# Side-chain changes in a nanobody modeled against YoeB

The target was YoeB, a bacterial endoribonuclease that serves as the toxin of a toxin-antitoxin pair. The site comprised its N-terminal residues, the strand that follows them, and a neighboring helical surface.

Target sequence: MPKVLLSARAFNDFMYWAHNDRKILDKINALLNDIERNGVMNGIGKPERLKHEEGYSRRINDEHRMIYKMKGDVIAVKSCKGHYEDK

Starting nanobody (VHH): QVQLVETGGGLVQPGGSLKLSCAASGSISSIIFMGWYRQAPGKQRELVATMYGSNIIYSEDSVKGRFTISRDNAKNTVYLQMNSLKPEDTAVYYCNALIENGKVRSYWGQGTQVTVSS

Folding the sequences together gives this model.
């Protein structure tokens, strides 16, 4: 079972999805579980390493990505709403 | 119509342990989040830990390994195991659940006092 740390922004994003689109929240849950099983560069959501900061991304859908880093065995989520331009 | 009932608070010496319990009852279709916040005197209420699906969500302080959240899905109950307690952990601990019964609504327990003092 993954341990997850949310930034203040990421927690607000989670609450937004819980109230507005539960399917997005379910996808985020699947991504978190996939990171635990397959690591940061393999699995669903087109894993990518960030160019300009420490961390990784997973696609939630065409509009939204989950941005995170690893702190030991803890998945530290920075945000999970909005599009991240990694170029 | 959901009710959250907390138990397990009390007075404990530094270094001691407590286990908090929160049971949800009533018309429950789906629990999105269920977990614990705390509020110390003169401070804002803060997240301690919550269960989200199969995931455990922590504040940064709780990732230091002293507090462990767990659940019993059959009983709609969440637990907070609190070890190596310090005076700064003194607070009212609140159970919180975000529950979908057609609409998504947040529910709070009445709170249970945890006091860590010599």
């Amino acid at each position: 079972m993954p341990k997850v740390l949310l930034s203040a922004r990421a927690f607000n994003d989670f609450m937004y999805w819980a109230h507005n689109d539960r399917k997005i929240l379910d996808k985020i849950n699947a991504l978190l579980n996939d990171i635990e099983r397959n690591g940061v560069m393999n699995g669903i959501g087109k894993p990518e390493r960030l160019k300009h900061e420490e961390g990784y991304s997973r696609r939630i859908n065409d509009e939204h990505r989950m941005i995170y880093k690893m702190k030991g065995d803890v998945i530290a989520v920075k945000s999970c709403k909005g599009h991240y331009e990694d170029k | 119509q959901v009710q959250l009932v907390e138990t397990g608070g009390g007075l404990v010496q530094p270094g001691g342990s407590l286990k908090l319990s929160c049971a949800a009852s009533g018309s429950i279709s789906s629990i999105i989040f269920m977990g614990w916040y705390r509020q110390a005197p003169g401070k804002q209420r803060e997240l301690v830990a919550t269960m989200y699906g199969s995931n455990i969500i922590y504040s940064e302080d709780s990732v230091k390994g002293r507090f462990t959240i767990s659940r019993d899905n059959a009983k709609n109950t969440v637990y907070l195991q609190m070890n190596s307690l310090k005076p700064e952990d003194t607070a009212v601990y609140y159970c919180n659940a975000l529950i979908e019964n057609g609409k998504v609504r947040s529910y709070w327990g009445q709170g249970t006092q945890v006091t860590v003092s010599s």

Residues were numbered sequentially along each chain, without an antibody numbering scheme. All structures and binding outcomes were predictions drawn from modeled interfaces, and none was measured.

At the start, the binder's CDR2 paired its backbone with target P2 and V4, while its side chains reached target L6, F14, L25, N29 and L32. CDR1 and CDR3 met the helical surface around target M15, H19 and R22. Each candidate was made from, and compared with, the best design so far, called the template. Changes always refer to the binder.

## 1. Y52F

Y52, in CDR2, lay against target F14, L25 and N29 and hydrogen-bonded to the backbone of the last two. With phenylalanine there, computed binding went up. F52 lost those hydrogen bonds but kept all three neighbors and added target L32, while framework L47 left target F11. This largely nonpolar pocket probably suited a plain ring better than one with a hydroxyl. The candidate became the template.

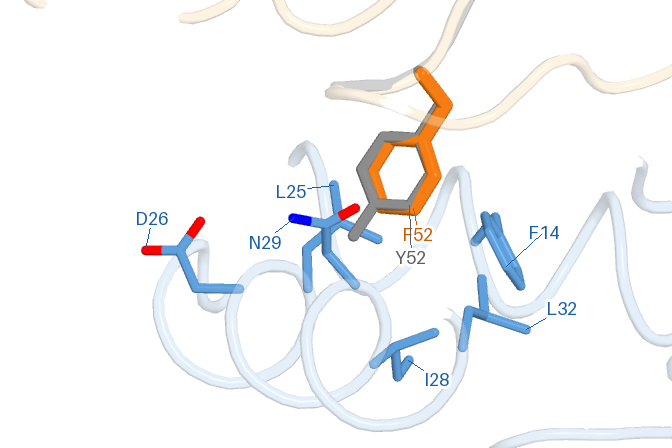
Y52F beside target F14, L25, N29 and L32, with the old side chain in gray, the new one in orange and target residues in blue. Here and below, any dashes link polar atoms that lie close in one sampled model; the text counts only contacts that most of the models share.

## 2. L98E+E100R

In CDR3, L98 touched target M15 and E100 formed a salt bridge with target R22. The candidate was predicted to bind worse. E98 hydrogen-bonded to target H19, but R100 brought a positive charge close to R22, and binder I32 lost target A18 and R22. Charge repulsion and lost nonpolar contact may both have contributed.

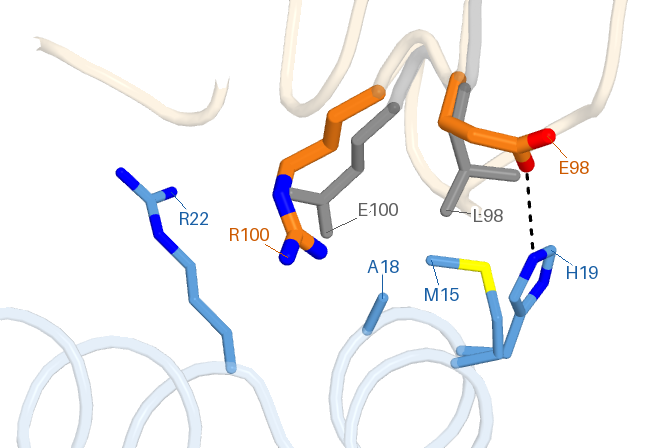
L98E+E100R with target M15, A18, H19 and R22.

## 3. F52P+I56V+L98Y

F52 occupied its pocket, I56 touched target M1 and paired with the backbone of target P2 and V4, and L98 met target M15. Computed binding fell sharply, and no reliable complex emerged. Proline removed the aromatic ring and could have distorted CDR2, though the other two changes could not be ruled out as causes.

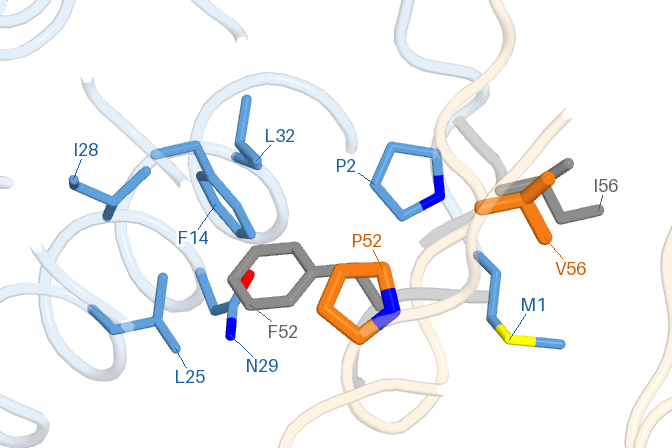
F52P and I56V with target M1, P2, F14, L25, N29 and L32.

## 4. F33H+S59G

F33, in CDR1, rested against target F14 and M15, while S59, in CDR2, only grazed target L5. Computed binding went down. H33 retained M15 but lost F14, and G59 remained marginal. Binder F52 also lost target L32, although framework residues gained contacts. The smaller, more polar histidine was plausibly a poorer partner for this hydrophobic patch.

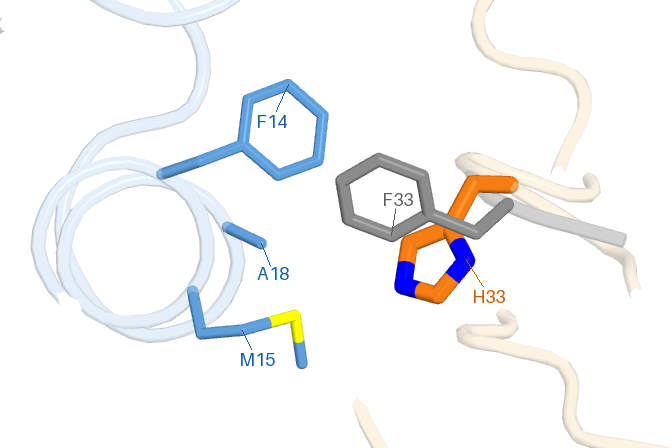
F33H with target F14, M15 and A18.

## 5. M51D+F52Y+V104L

M51, in CDR2, contacted target M1, F52 sat in its pocket, and V104, in CDR3, met target H19. Much worse binding was predicted, with no dependable placement of the binder. The candidate restored the less favored tyrosine and replaced a nonpolar methionine with a charge. Either could have been costly, but no contacts were available to check.

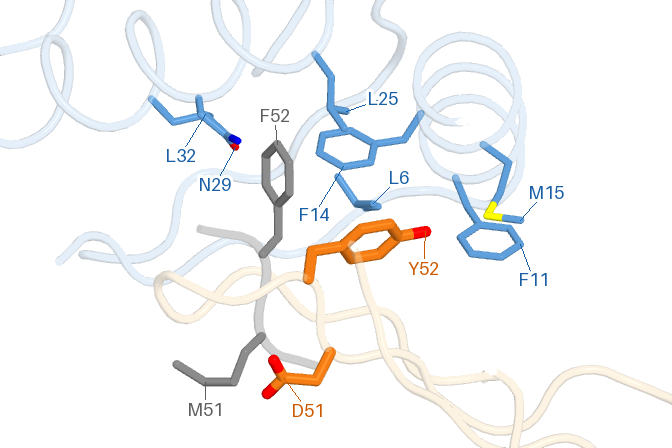
M51D and F52Y with target L6, F11, F14, M15, L25 and N29.

## 6. F52Y+E100D+V104S

F52 contacted target F14, L25, N29 and L32, E100 paired with target R22, and V104 touched target H19. The candidate was predicted to bind far worse. Y52 gained a hydrogen bond to target D26 but lost L32, D100 kept the salt bridge, and S104 scarcely reached target A18 and H19. The new polar bond apparently did not compensate for reduced nonpolar contact at two positions.

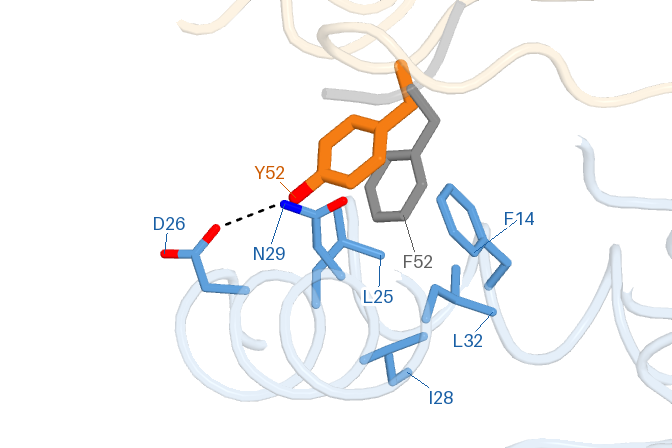
F52Y with target F14, L25, D26, N29 and L32.

## 7. I32N+I56T

I32, in CDR1, lay against target A18 and R22, and I56 covered target M1 within the paired strand. Computed binding dropped steeply, and the binding mode was left uncertain. Both changes replaced isoleucine with a smaller polar residue, which may have weakened two separate parts of the interface at once.

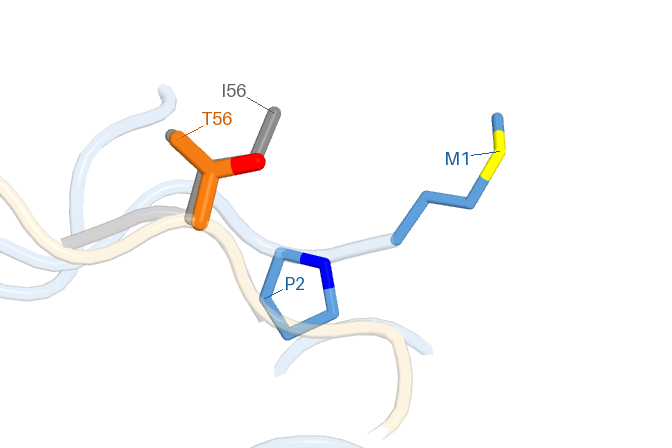
I56T with target M1 and P2.

## 8. I56W+I57V+S59A

Along the CDR2 strand, I56 touched target M1 and paired with target P2 and V4, I57 contacted target V4 and L6, and S59 brushed target L5. Computed binding went down substantially. The binder shifted, and W56 lay against target V4, F14, N29 and L32 without the former backbone bonds. V57 made only faint contact, A59 made no consistent contact, and F52 lost target N29 and L32. The bulky tryptophan probably competed for the F52 pocket and disturbed the strand pairing.

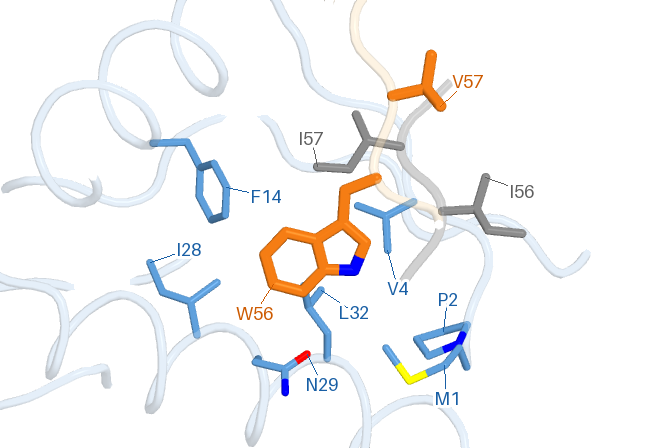
I56W and I57V with target M1, P2, V4, F14, N29 and L32.

## 9. S59G+E100S

S59 lay at the fringe of target L5, and E100 held the salt bridge to target R22. The candidate was predicted to bind better. G59 remained peripheral and S100 hardly reached R22, so the contacts did not explain the gain. The salt bridge was evidently dispensable in this setting. Both changes passed into the template.

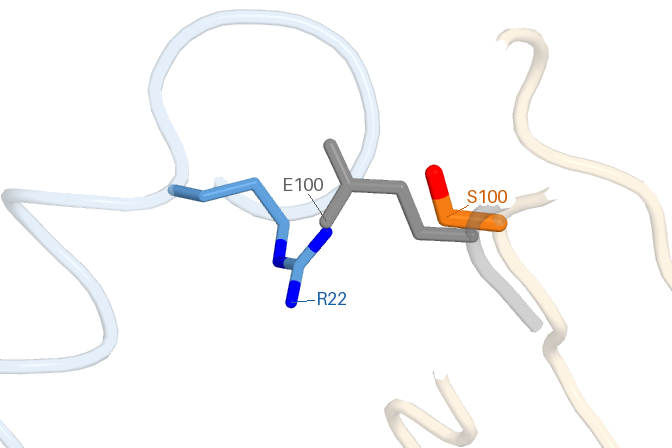
E100S with target R22.

## 10. F33K+S106N

F33 covered target F14 and M15, whereas S106, in CDR3, had no consistent target contact. Computed binding went far down, and no credible complex was obtained. Lysine at a hydrophobic patch was the likelier cause, in line with the histidine in candidate 4, although neither was tested alone.

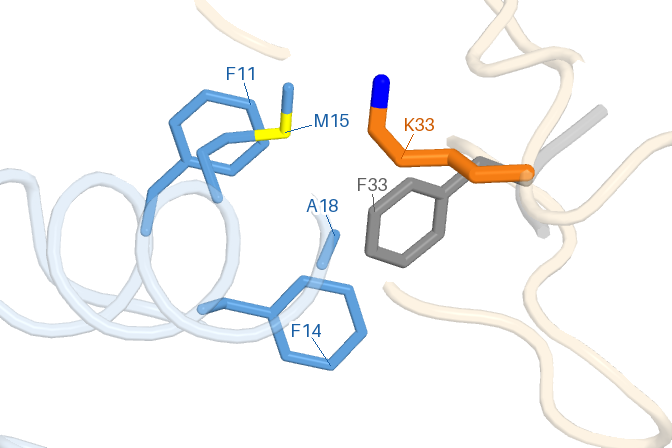
F33K with target F11, F14, M15 and A18.

## 11. S30E+N55I+S100D

S30, in CDR1, hydrogen-bonded to target R22, which S100 only skimmed. N55, in CDR2, touched target P2, V4 and L32 and hydrogen-bonded to target N29. Computed binding went up. E30 and D100 both formed salt bridges with R22, while I55 lay against P2, V4, N29, L32 and N33 of the target. Binder F52 gained a backbone hydrogen bond to N29, though contacts with target M15 and A18 were lost elsewhere. Charge complementarity and broader nonpolar contact could each have helped. All three changes entered the template.

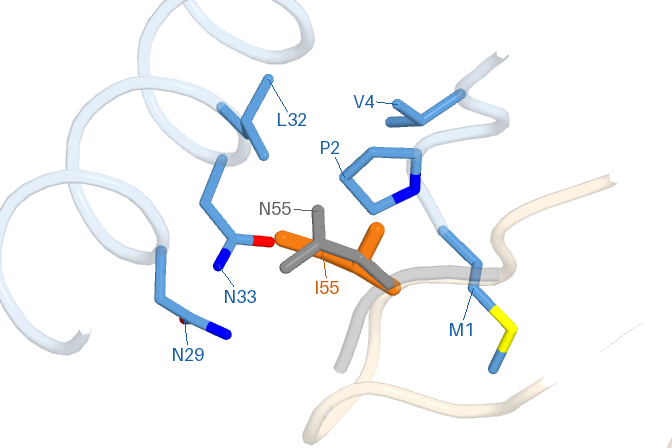
N55I with target P2, V4, N29, L32 and N33.

## 12. I55N+D100S

I55 spanned target P2, V4, N29, L32 and N33, and D100 paired with target R22. This double reversion was predicted to bind worse. N55 regained its hydrogen bond to N29 but lost N33, and the backbone bond between F52 and N29 disappeared. S100 gave up the salt bridge, so either change could have accounted for the decline.

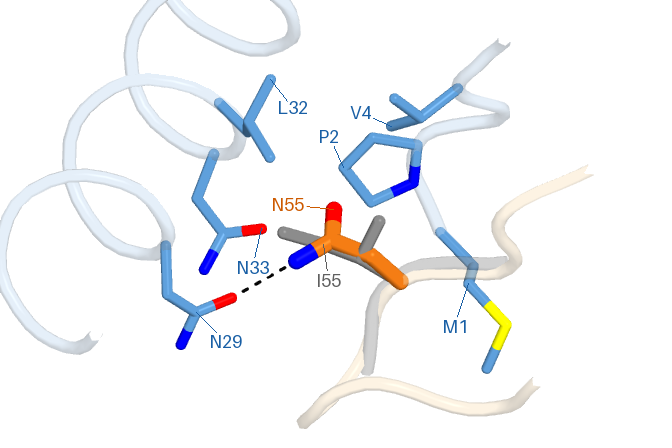
I55N with target P2, V4, N29, L32 and N33.

## 13. I55N+S106N

I55 lay between the target's N-terminus and the helix bearing N29, while S106 had no stable partner. Computed binding decreased. N106 also found no partner, and N55 again lost target N33, along with the backbone bond from F52. Position 55 was therefore the more plausible source of the difference.

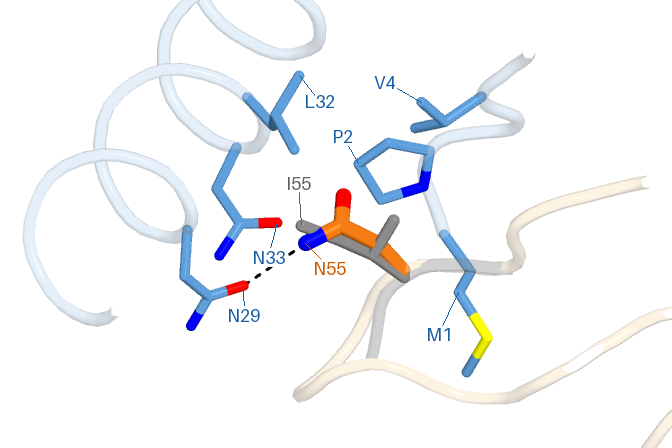
I55N with target M1, P2, V4, N29, L32 and N33.

## 14. I55N+D100R+V104P

I55 occupied the same cleft, D100 paired with target R22, and V104 contacted target A18 and H19. The prediction was for much worse binding. Besides the usual losses with N55, R100 made only glancing contact, P104 kept only H19, and binder I32 lost R22. Replacing an acid with a base near R22 and constraining CDR3 with proline may have compounded the effect at position 55.

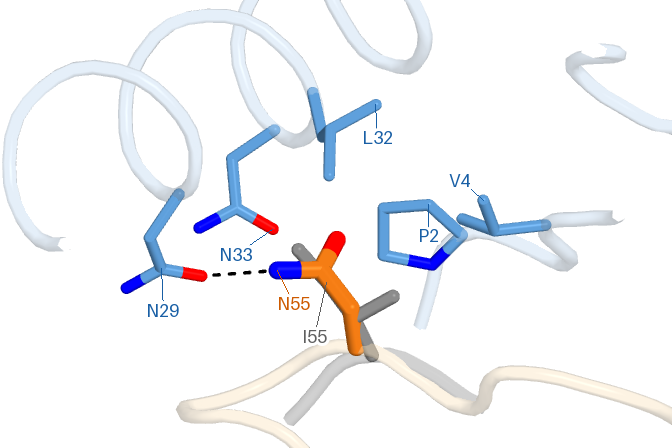
I55N with target P2, V4, N29, L32 and N33.

## 15. I55N

The isoleucine contacting target P2, V4, N29, L32 and N33 was changed on its own. Computed binding went down. N55 hydrogen-bonded to N29, but the N33 contact and the backbone bond from F52 were both lost. This isolated a predicted benefit of I55, probably because a branched nonpolar side chain fitted among P2, V4 and L32 better than an amide did.

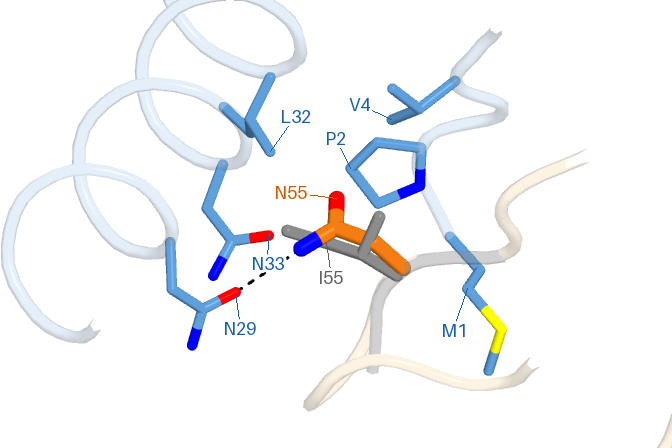
I55N with target M1, P2, V4, N29, L32 and N33.

## 16. I32E+I57V

I32 rested against target R22, and I57 reached target V4, L6 and F14. The candidate was predicted to bind markedly worse. E32 formed a salt bridge with R22, but V57 retained only L6, and neighboring CDR2 contacts with target N29 and N33 were lost. Valine seemed too short for this surface, as in candidate 8, and a third acid near R22 may have crowded binder E30 and D100.

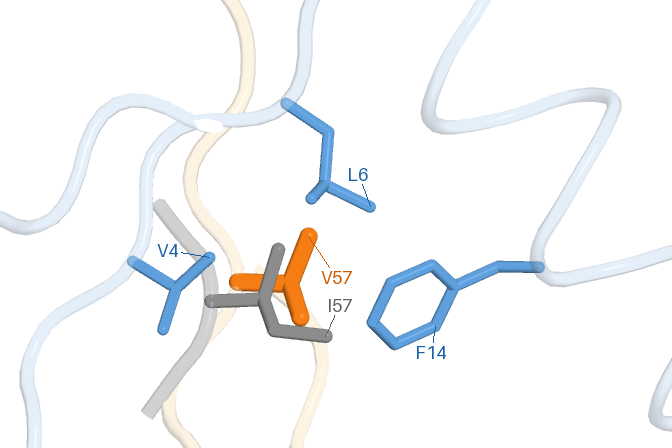
I57V with target V4, L6 and F14.

## 17. F52Y+D100E

F52 lay against target F14, L25 and N29, with a backbone bond to N29, and D100 paired with target R22. A large fall in computed binding followed. E100 preserved the salt bridge, but Y52 lacked the backbone bond, binder S54 and I55 lost target N33, and I57 lost target V4. The losses clustered in CDR2, suggesting that the hydroxyl unsettled the loop, although the longer acid could also have contributed.

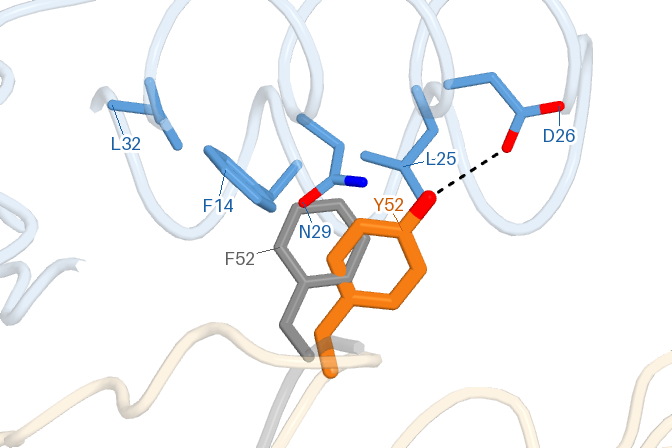
F52Y with target F14, L25, D26, N29 and L32.

## 18. E30S+F33K+I55N

E30 formed a salt bridge with target R22, F33 covered target F14 and M15, and I55 filled the cleft beside target L32. Far worse binding was predicted, and the complex could not be modeled with confidence. I55N alone had left the binder in place, so the other changes probably added to the damage. F33K was the stronger suspect, being shared with candidate 10.

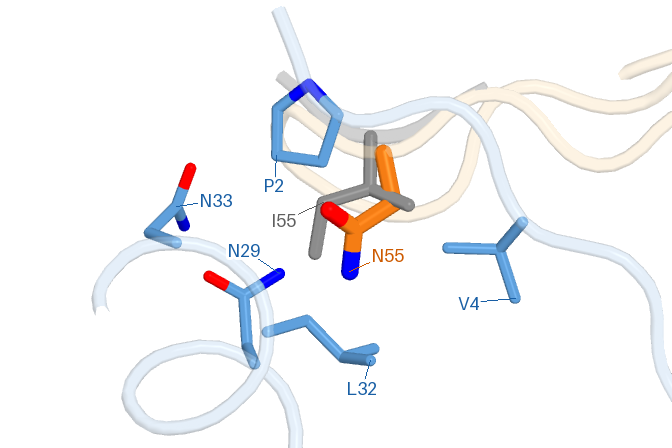
I55N with target P2, V4, N29, L32 and N33, with the candidate superimposed on the template's pose.

## 19. I55N+D100S+S106N

I55 contacted the cleft around target V4 and L32, D100 paired with target R22, and S106 lacked a consistent partner. Computed binding went down sharply. The salt bridge, the I55 contact with target N33 and the backbone bond from F52 were lost, while F52 regained target L32. N106 had no steady partner, so the contacts did not explain why the drop exceeded that of candidate 12.

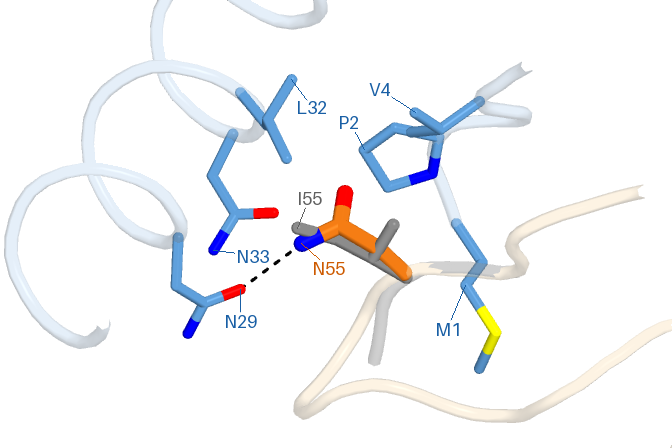
I55N with target M1, P2, V4, N29, L32 and N33.

## Final design and preferences of the site

Candidate 11 was the best design overall, differing from the start by S30E+Y52F+N55I+S59G+E100D. It was predicted to bind far better than the starting nanobody, with a confidently modeled interface.

Final sequence: QVQLVETGGGLVQPGGSLKLSCAASGSISEIIFMGWYRQAPGKQRELVATMFGSIIIYGEDSVKGRFTISRDNAKNTVYLQMNSLKPEDTAVYYCNALIDNGKVRSYWGQGTQVTVSS

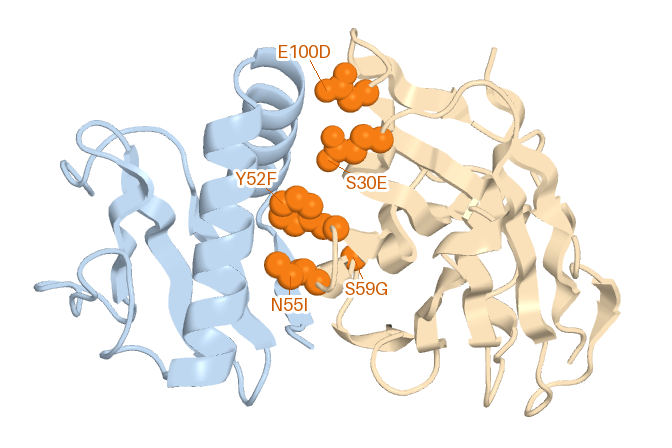
The final complex, with the target in pale blue, the binder in pale orange and side chains that differ from the start as orange spheres.

The predictions favored a hydrophobic CDR2, anchored by backbone pairing of binder residues 56 and 58 with target P2 and V4. The clearest preferences, each isolated by a single change, were phenylalanine at 52 against target F14, L25 and N29, and isoleucine at 55 against target P2, V4 and L32. Both outperformed polar counterparts that offered side-chain hydrogen bonds.

Evidence from combined changes supported keeping isoleucine at 56 and 57, F33 over target F14 and M15, and nonpolar I32, M51 and V104. Acids at 30 and 100 complemented target R22, although their separate value, like that of G59, was not established.

The predictions argued against tyrosine at 52 and asparagine at 55. More tentatively, they disfavored polar or charged residues at 32 and 33, a bulky ring at 56, a shorter side chain at 57, proline in the contacting loops, and positive charge facing target R22.